# Reshaping an antibody interface with a BsuPI domain protein

The starting design is an antibody Fv that sits mainly on loops of its target, an intracellular proteinase inhibitor BsuPI domain-containing protein.

Target: MGLEAKLTYSESGPDSVMLHFVVENNSDASEMVTFRSGQRYDYILYRDGVRIEQFSEGKMFTMIYEEIMVEPGQELSFDIPLKDLQPGRHKVIVWLADSAWPGVRDRLEFDI

Starting design: VH: EVTLKESGPALVKPTQTLTLTCTFSGFSLSTKGMGVGWIRQPPGKALEWLANILWNDQKPYNPSLKNRLTISKDTSKNQVVLTMTNMDPVDTATYYCARLDSSTITVWGQGTMVTVSS VL: DIQMTQSPSSLSASVGDRVTITCLASEDISKLLAWYQQKPGKAPKLLIYAASNLQSGVPSRFSGSGSGTDYTLTISSLQPEDFATYYCQQYYYDPLTFGGGTKVEIK

Structure prediction before any mutation:
């Protein structure tokens, strides 16, 4: 048990959405998240089964080391804009940028 | 007390190379998480980041300027040096060096004004 | 690149007023945002880091908030020494980018 992810979205324009990636501590114990750079999350976006992009590709995140204690019932929340989307069936997979938490991920599909 | 001071020429001709030195005290660039960065500000304009040099010798550059910029350090002198090639009048600005702590710009030098003109 | 848009570009206010300055990032910057104060002829001074953490020695009337793409600097009761230009800056990924600044003037 421990940290769990939930991914939802809202429309933010005719060709854009806002992803809401929430990581909640559903356990009785404090859980630690460790970030070894500025990167907080990553995602892969597909359109009609074709891989469009991965968030981290081409980005030089800053050199930040951070430990965050997530207390029981606390959340980490990330609003992730996806803009300039082409028409089609999209799938996105989002995960927390802490390799100690490989199961903290979620996915969803939406149409543009 | 952490201090940084920029030094270099006040006047540079177009096409010349600018060399700026940041001399600092009150911290060591060998300490994990520390860095020195360079930021410039044209008169009356916003701030623009140029480059950093980090404790682990990583040297991120502003990609719009990276062909023109070189950053280096001399830990024995507590100095960081920035060179910028092919200067142009649009590069006229106040140039600041600053201490980074965990990638946050925490303390700024007083700045040095560099004018690029014929 | 992450573009930082500050608003307003300038404002006039009276001593004692509550002042709010907004910074919009073109992408999520996950609270990796700093606020600086710059007085004429002087170097910038760090006020807030990590969106909401007050730098040591900065008066408590300054506060920061926000997440995702939307961030705010608030001065709860403006003082005469607060007339300055304020800049936001993201440090999520390179290149590090600044907002265009907000000049705060006395009415």
């Amino acid at each position: 048990m421990g940290l769990e992810a939930k991914l939802t979205y809202s429309e933010s324009g005719p060709d854009s959405v806002m992803l809401h990636f929430v990581v909640e501590n559903n356990s009785d114990a404090s859980e630690m998240v460790t970030f070894r750079s500025g990167q907080r999350y990553d995602y892969i976006l597909y359109r009609d089964g074709v891989r469009i992009e991965q968030f981290s590709e081409g980005k030089m995140f800053t050199m930040i080391y951070e430990e965050i204690m997530v207390e029981p019932g606390q959340e980490l929340s990330f609003d992730i804009p996806l803009k300039d989307l082409q028409p089609g069936r999209h799938k996105v997979i989002v995960w927390l940028a802490d390799s100690a938490w490989p199961g903290v991920r979620d996915r969803l599909e939406f149409d543009i | 007390e952490v201090t940084l001071k920029e030094s270099g020429p006040a006047l540079v001709k177009p096409t010349q190379t600018l060399t700026l030195t940041c001399t600092f005290s009150g911290f060591s660039l060998s300490t994990k998480g520390m860095g020195v960065g360079w930021i410039r500000q044209p008169p009356g304009k916003a701030l623009e980041w140029l480059a950093n040099i980090l404790w682990n010798d990583q040297k991120p550059y502003n990609p719009s300027l990276k062909n023109r910029l070189t950053i280096s350090k001399d830990t024995s002198k507590n100095q960081v040096v920035l060179t910028m090639t092919n200067m142009d009048p649009v590069d006229t600005a106040t140039y600041y060096c600053a201490r980074l702590d965990s990638s946050t710009i925490t303390v700024w030098g007083q700045g040095t004004m560099v004018t690029v003109s014929s | 690149d992450i573009q930082m848009t500050q608003s307003p570009s300038s404002l006039s206010a009276s001593v004692g007023d509550r002042v709010t300055i907004t910074c919009l990032a073109s992408e999520d910057i996950s609270k990796l945002l700093a606020w600086y104060q710059q007085k004429p002829g002087k170097a910038p001074k760090l006020l807030i880091y990590a969106a909401s953490n007050l730098q040591s020695g900065v008066p408590s009337r300054f506060s920061g908030s926000g997440s995702g793409t939307d961030y705010t600097l608030t001065i709860s009761s403006l003082q005469p020494e607060d007339f300055a230009t304020y800049y936001c800056q993201q440090y999520y990924y390179d290149p590090l980018t600044f907002g265009g600044g907000t000049k705060v003037e006395i009415k």

All structures are predicted, and every outcome comes from comparing computed interfaces, with nothing measured. Binder residues carry HC (heavy chain) or LC (light chain) and are numbered sequentially along each chain; unprefixed residues belong to the target.

The third LC loop pairs its backbone with M60 and T62, the second HC loop gathers around M63, and both chains meet I64. Each design modifies the template, the best design so far.

## The light-chain loops and their heavy-chain neighbours

Design 1 is LC Y92→K + LC Y93→F. The first tyrosine rests against G38, F55 and F61, the second against K59 and F61. The design underperforms in silico. Both replacements keep those partners, and the lysine adds hydrogen bonds, but HC W55 and HC S103 lose M63, which may outweigh the gains.

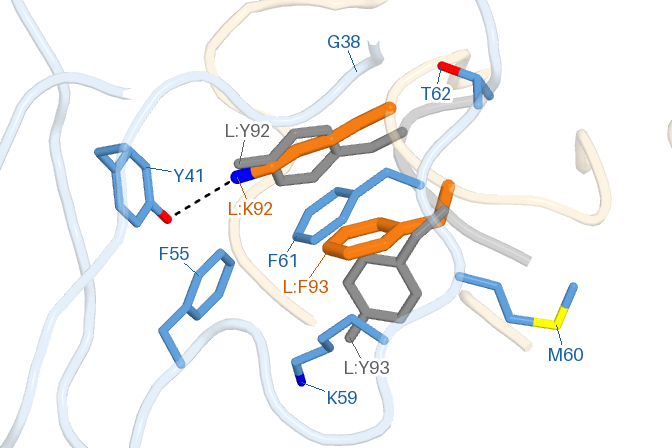
LC Y92→K + LC Y93→F near F55, K59 and F61, with old side chains gray, new ones orange and target residues blue. Each close-up shows one of several predicted models, with close polar atoms joined by dashes; the discussion ignores those that don't recur across predictions.

Design 2 tries HC S103→F + LC D28→Y. The serine touches T62 and I64 and hydrogen-bonds to the M63 backbone; the aspartate bonds to Y41. It underperforms by a wide margin. No reliable pose emerges, so crowding by the larger rings is only a guess.

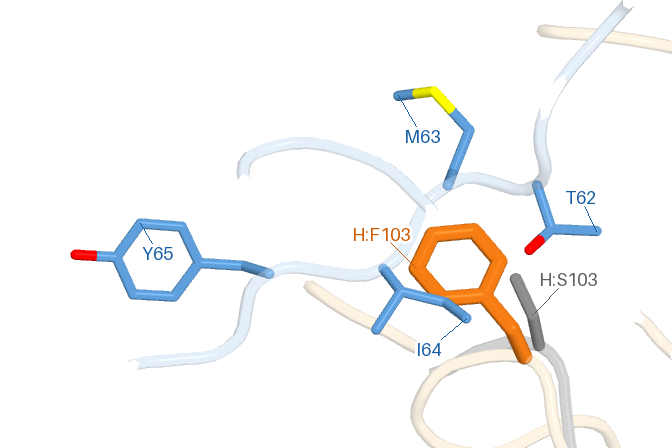
HC S103→F laid onto the template's pose, beside T62, M63 and I64.

In design 3, LC E27→V + LC Y93→L replaces a glutamate that grazes K59 and the tyrosine against K59 and F61. This outperforms the start and becomes the template. The leucine keeps F61, while the valine has no lasting contact. HC S102 gains a backbone hydrogen bond with Y65, perhaps offsetting contacts lost at M63.

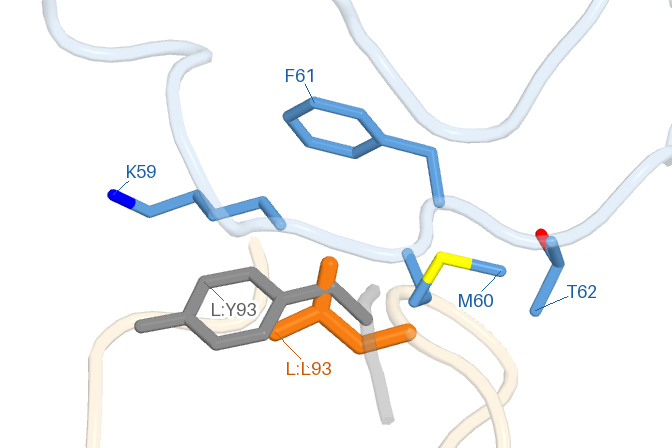
LC Y93→L beside K59 and F61.

Design 4, HC K32→A + LC L93→I, alters residues lying against Y65 and F61, respectively. It underperforms heavily. The isoleucine reaches K59 and F61, but the alanine leaves Y65 and HC S102 loses its bond there. A looser hold on Y65 may contribute.

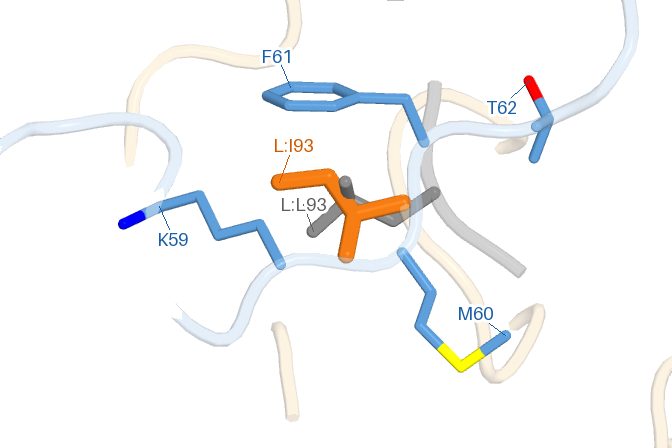
LC L93→I beside K59 and F61.

Design 5 combines HC K32→A + LC S30→D, replacing the lysine on Y65 and a serine that brushes R40 and Y41. It falls far below the template in silico. The aspartate forms no salt bridge with R40, and the same Y65 contacts disappear. This casts suspicion on the shared alanine, though neither design isolates it.

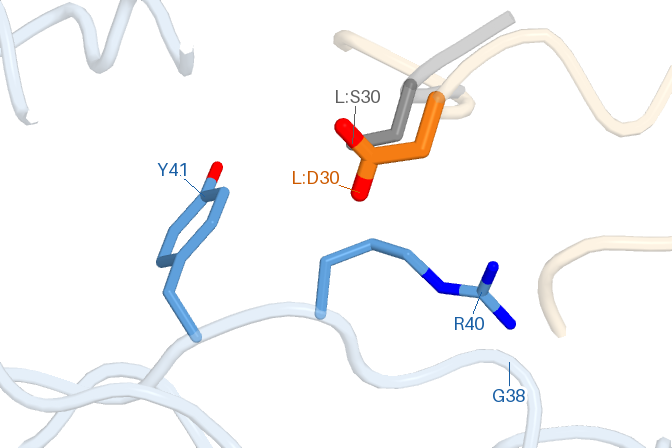
LC S30→D near R40 and Y41.

## Along the target loop from M60 to Y65

Design 6 is HC Q58→F + HC S102→N. The glutamine lies against M63, and the serine pairs backbones with Y65. The design outperforms the template and replaces it. The phenylalanine keeps M63, while the asparagine meets I64 and bonds to the Y65 backbone. HC S103 regains its M63 bond and LC D28 its Y41 bond, suggesting better seating overall, although HC K32 leaves Y65.

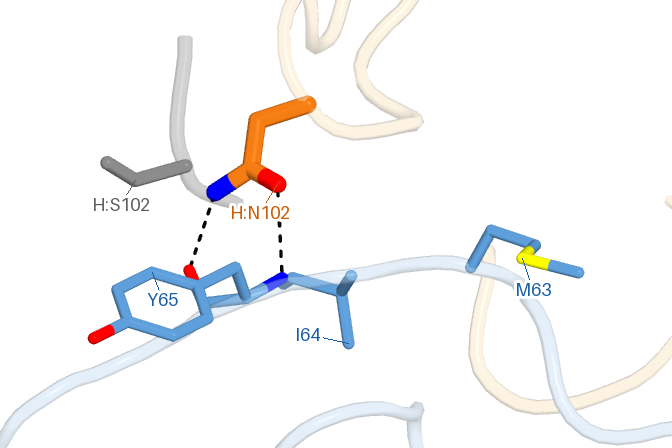
HC S102→N beside M63, I64 and Y65.

Design 7 makes HC K32→G + LC D94→Y. The lysine now has no stable partner, and the aspartate pairs backbones with M60. The result is about level with the template, which stays. The tyrosine keeps that bond and covers M60, F61 and T62, but LC D28 loses Y41, possibly cancelling any benefit.

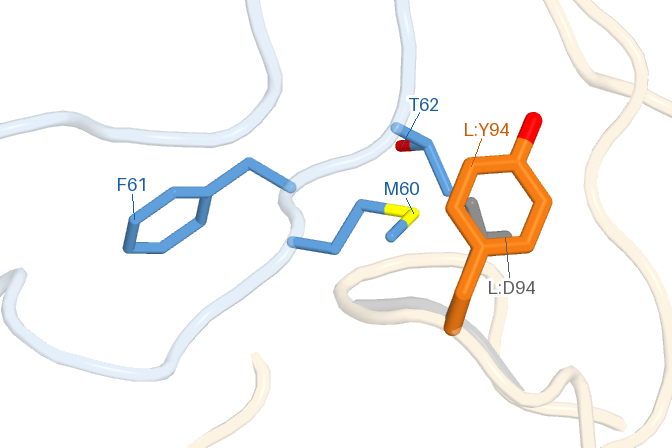
LC D94→Y beside M60, F61 and T62.

Design 8 brings LC D28→N + LC L32→I + LC L93→A. The aspartate bonds to Y41, LC L32 touches G38 and I64, and LC L93 touches K59 and F61. It underperforms. The asparagine switches to the D79 backbone and the isoleucine keeps its partners, but the alanine only skims the loop. Lost packing there is a plausible cost.

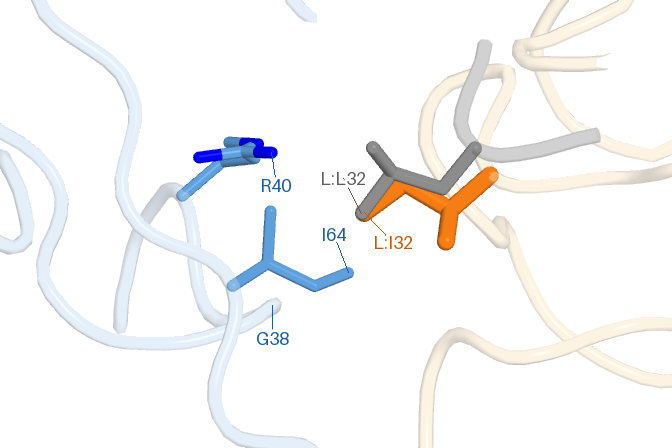
LC L32→I near G38, R40 and I64.

Design 9 is HC N102→D + LC L32→E. Both original residues touch I64, with the asparagine also bonding to Y65 and the leucine meeting G38. It underperforms severely in silico. The binder cannot be placed with confidence; the cost of burying carboxylates beside nonpolar I64 is one possible cause.

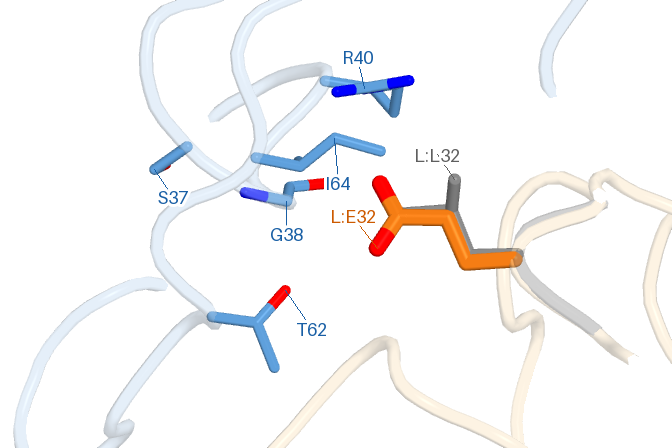
LC L32→E laid onto the template's pose, near G38, R40 and I64.

In design 10, HC L54→I + LC S30→D + LC L93→I alters side chains resting on M63, on R40, and on K59 and F61, respectively. It underperforms greatly. Both isoleucines keep their partners, but the aspartate hardly reaches R40, and contacts elsewhere with G38, Y41 and I64 drop away. The first LC loop may be seated less well.

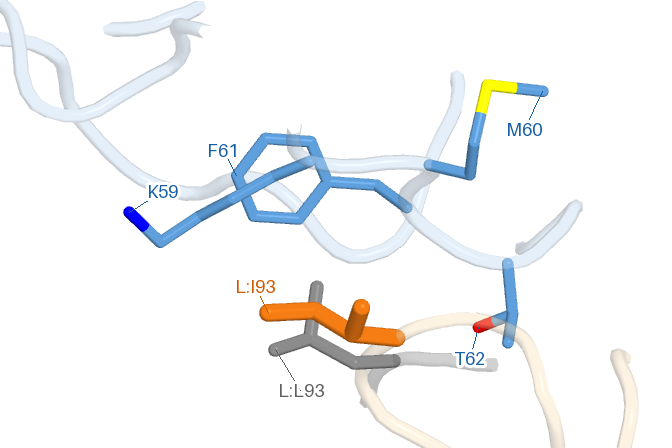
LC L93→I alongside K59, M60 and F61.

Design 11, HC N102→Y + LC L32→Q, replaces the asparagine at I64 and Y65 and the leucine at G38 and I64. It lands far behind the template. Again there is no trustworthy pose. Since both replacements are neutral, shape as well as charge may matter at this pair of positions.

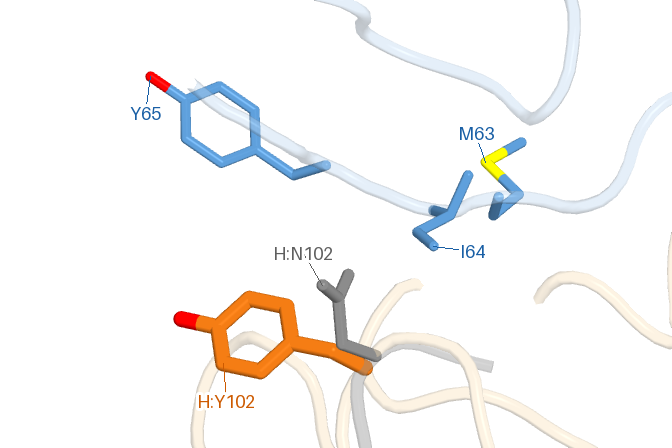
HC N102→Y laid onto the template's pose, beside I64 and Y65.

Design 12 tests HC L54→M + LC D94→W, where the leucine touches M63 and the aspartate bonds to M60. Performance is essentially unchanged, and the template stays. The methionine keeps M63. The tryptophan retains the M60 bond, covers M60 and T62, and bonds to the F61 backbone. These contacts do not explain why nothing is gained.

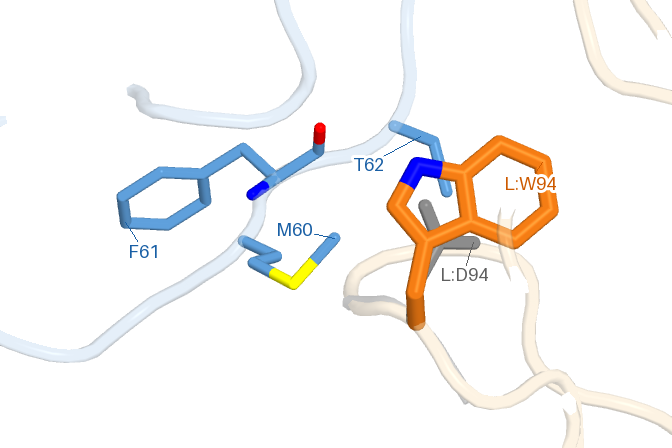
LC D94→W beside M60, F61 and T62.

## The residues surrounding F61, T62 and M63

Design 13 is HC N56→I + LC Y92→H. The asparagine grazes M63; the tyrosine touches G38 and F61 and pairs backbones with T62. It underperforms by a large margin. The isoleucine now rests on M63 and the histidine keeps the tyrosine's partners. HC S103 loses I64, but the contacts hardly account for so large a drop.

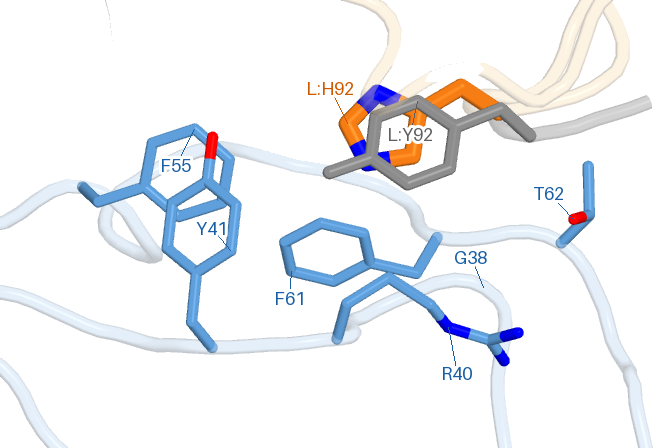
LC Y92→H among G38, F55, F61 and T62.

Design 14 makes HC F58→L + LC Y91→V. The phenylalanine touches M63, while the tyrosine touches I64 and bonds through its backbone to T62. It underperforms in silico. The M63 contact and T62 bond survive, but the valine falls short of I64, a likely cost.

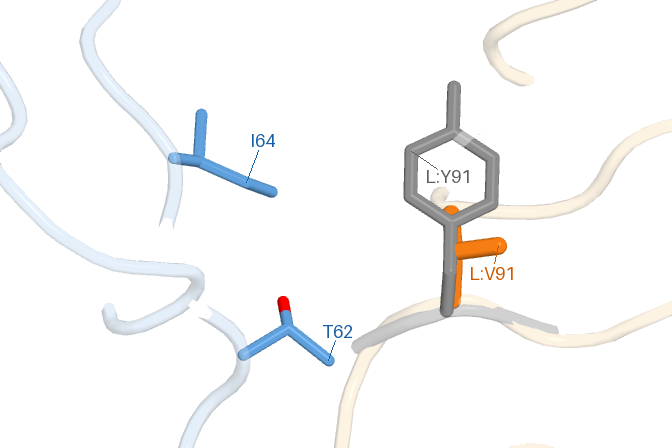
LC Y91→V near T62 and I64.

Design 15 combines HC F58→Q + LC L93→Y + LC D94→Y. The outgoing residues meet M63, K59 and F61, and the M60 backbone, respectively. It outperforms the template and is carried forward. The glutamine only brushes M63, but LC Y93 keeps K59 and F61, LC Y94 covers M60, F61 and T62, and LC Y92 regains F55. Because LC Y94 brings no net gain in design 7, the adjacent tyrosines may work together.

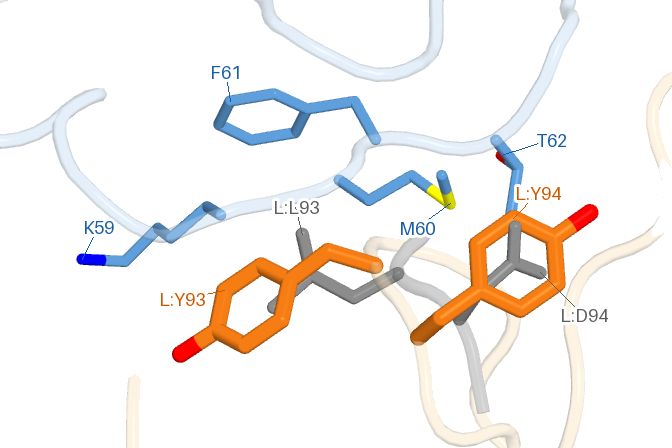
LC L93→Y + LC D94→Y along K59, M60, F61 and T62.

In design 16, LC Y91→T + LC Y93→R replaces one ring on I64 and another on K59 and F61. The pair underperforms. The threonine loses I64, echoing the earlier valine. The arginine keeps its packing but brings positive charge near K59, so lost coverage and repulsion may both contribute.

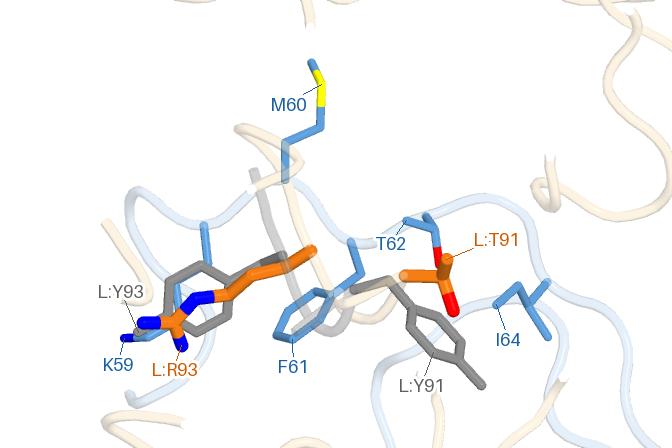
LC Y91→T + LC Y93→R near K59, F61 and I64.

Design 17 is HC N102→Y + HC S103→N. Both original residues touch I64, and they bond to the backbones of Y65 and M63, respectively. It underperforms sharply in silico. The new asparagine keeps the M63 bond and meets T62, but the tyrosine makes only glancing contact. Losing the I64 packing and Y65 bond probably matters.

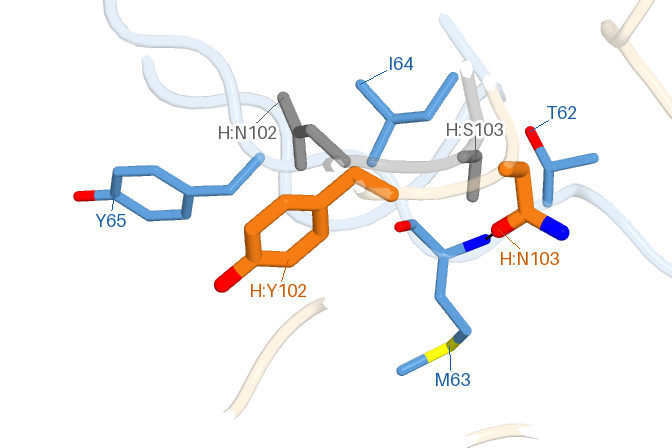
HC N102→Y + HC S103→N along T62, M63, I64 and Y65.

## The whole interface

Design 15 is the overall best, far outperforming the start in silico with a confidently predicted interface. Its net changes are HC S102→N + LC E27→V + LC D94→Y.

Final design: VH: EVTLKESGPALVKPTQTLTLTCTFSGFSLSTKGMGVGWIRQPPGKALEWLANILWNDQKPYNPSLKNRLTISKDTSKNQVVLTMTNMDPVDTATYYCARLDNSTITVWGQGTMVTVSS VL: DIQMTQSPSSLSASVGDRVTITCLASVDISKLLAWYQQKPGKAPKLLIYAASNLQSGVPSRFSGSGSGTDYTLTISSLQPEDFATYYCQQYYYYPLTFGGGTKVEIK

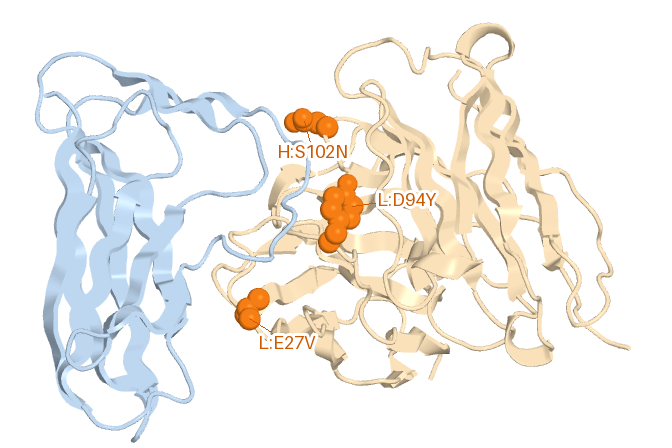
The final complex, with the target pale blue, the binder pale orange and side chains that differ from the start as orange spheres.

The predictions favor a binder that hydrogen-bonds along the target loop from M60 to Y65 while covering its nonpolar side chains. Tyrosines suit LC 91 through LC 94: LC Y91 reaches I64, and the others surround F61. LC 94 appears the most tolerant of these, also accepting aspartate or tryptophan. Compact polar residues, HC N102 and HC S103, suit the backbone at Y65 and M63. Hydrophobic LC L32 covers G38 and I64, as HC L54 and HC W55 cover M63, while LC D28 and LC S30 meet Y41 and R40.

The predictions disfavor designs with bulky rings at HC 102 or HC 103, polar or charged residues at LC 32, short side chains at LC 91, lysine or histidine at LC 92, aspartate at LC 30, or alanine, isoleucine or arginine at LC 93. Each of these is tested alongside other changes, so the preference at any single position remains an inference.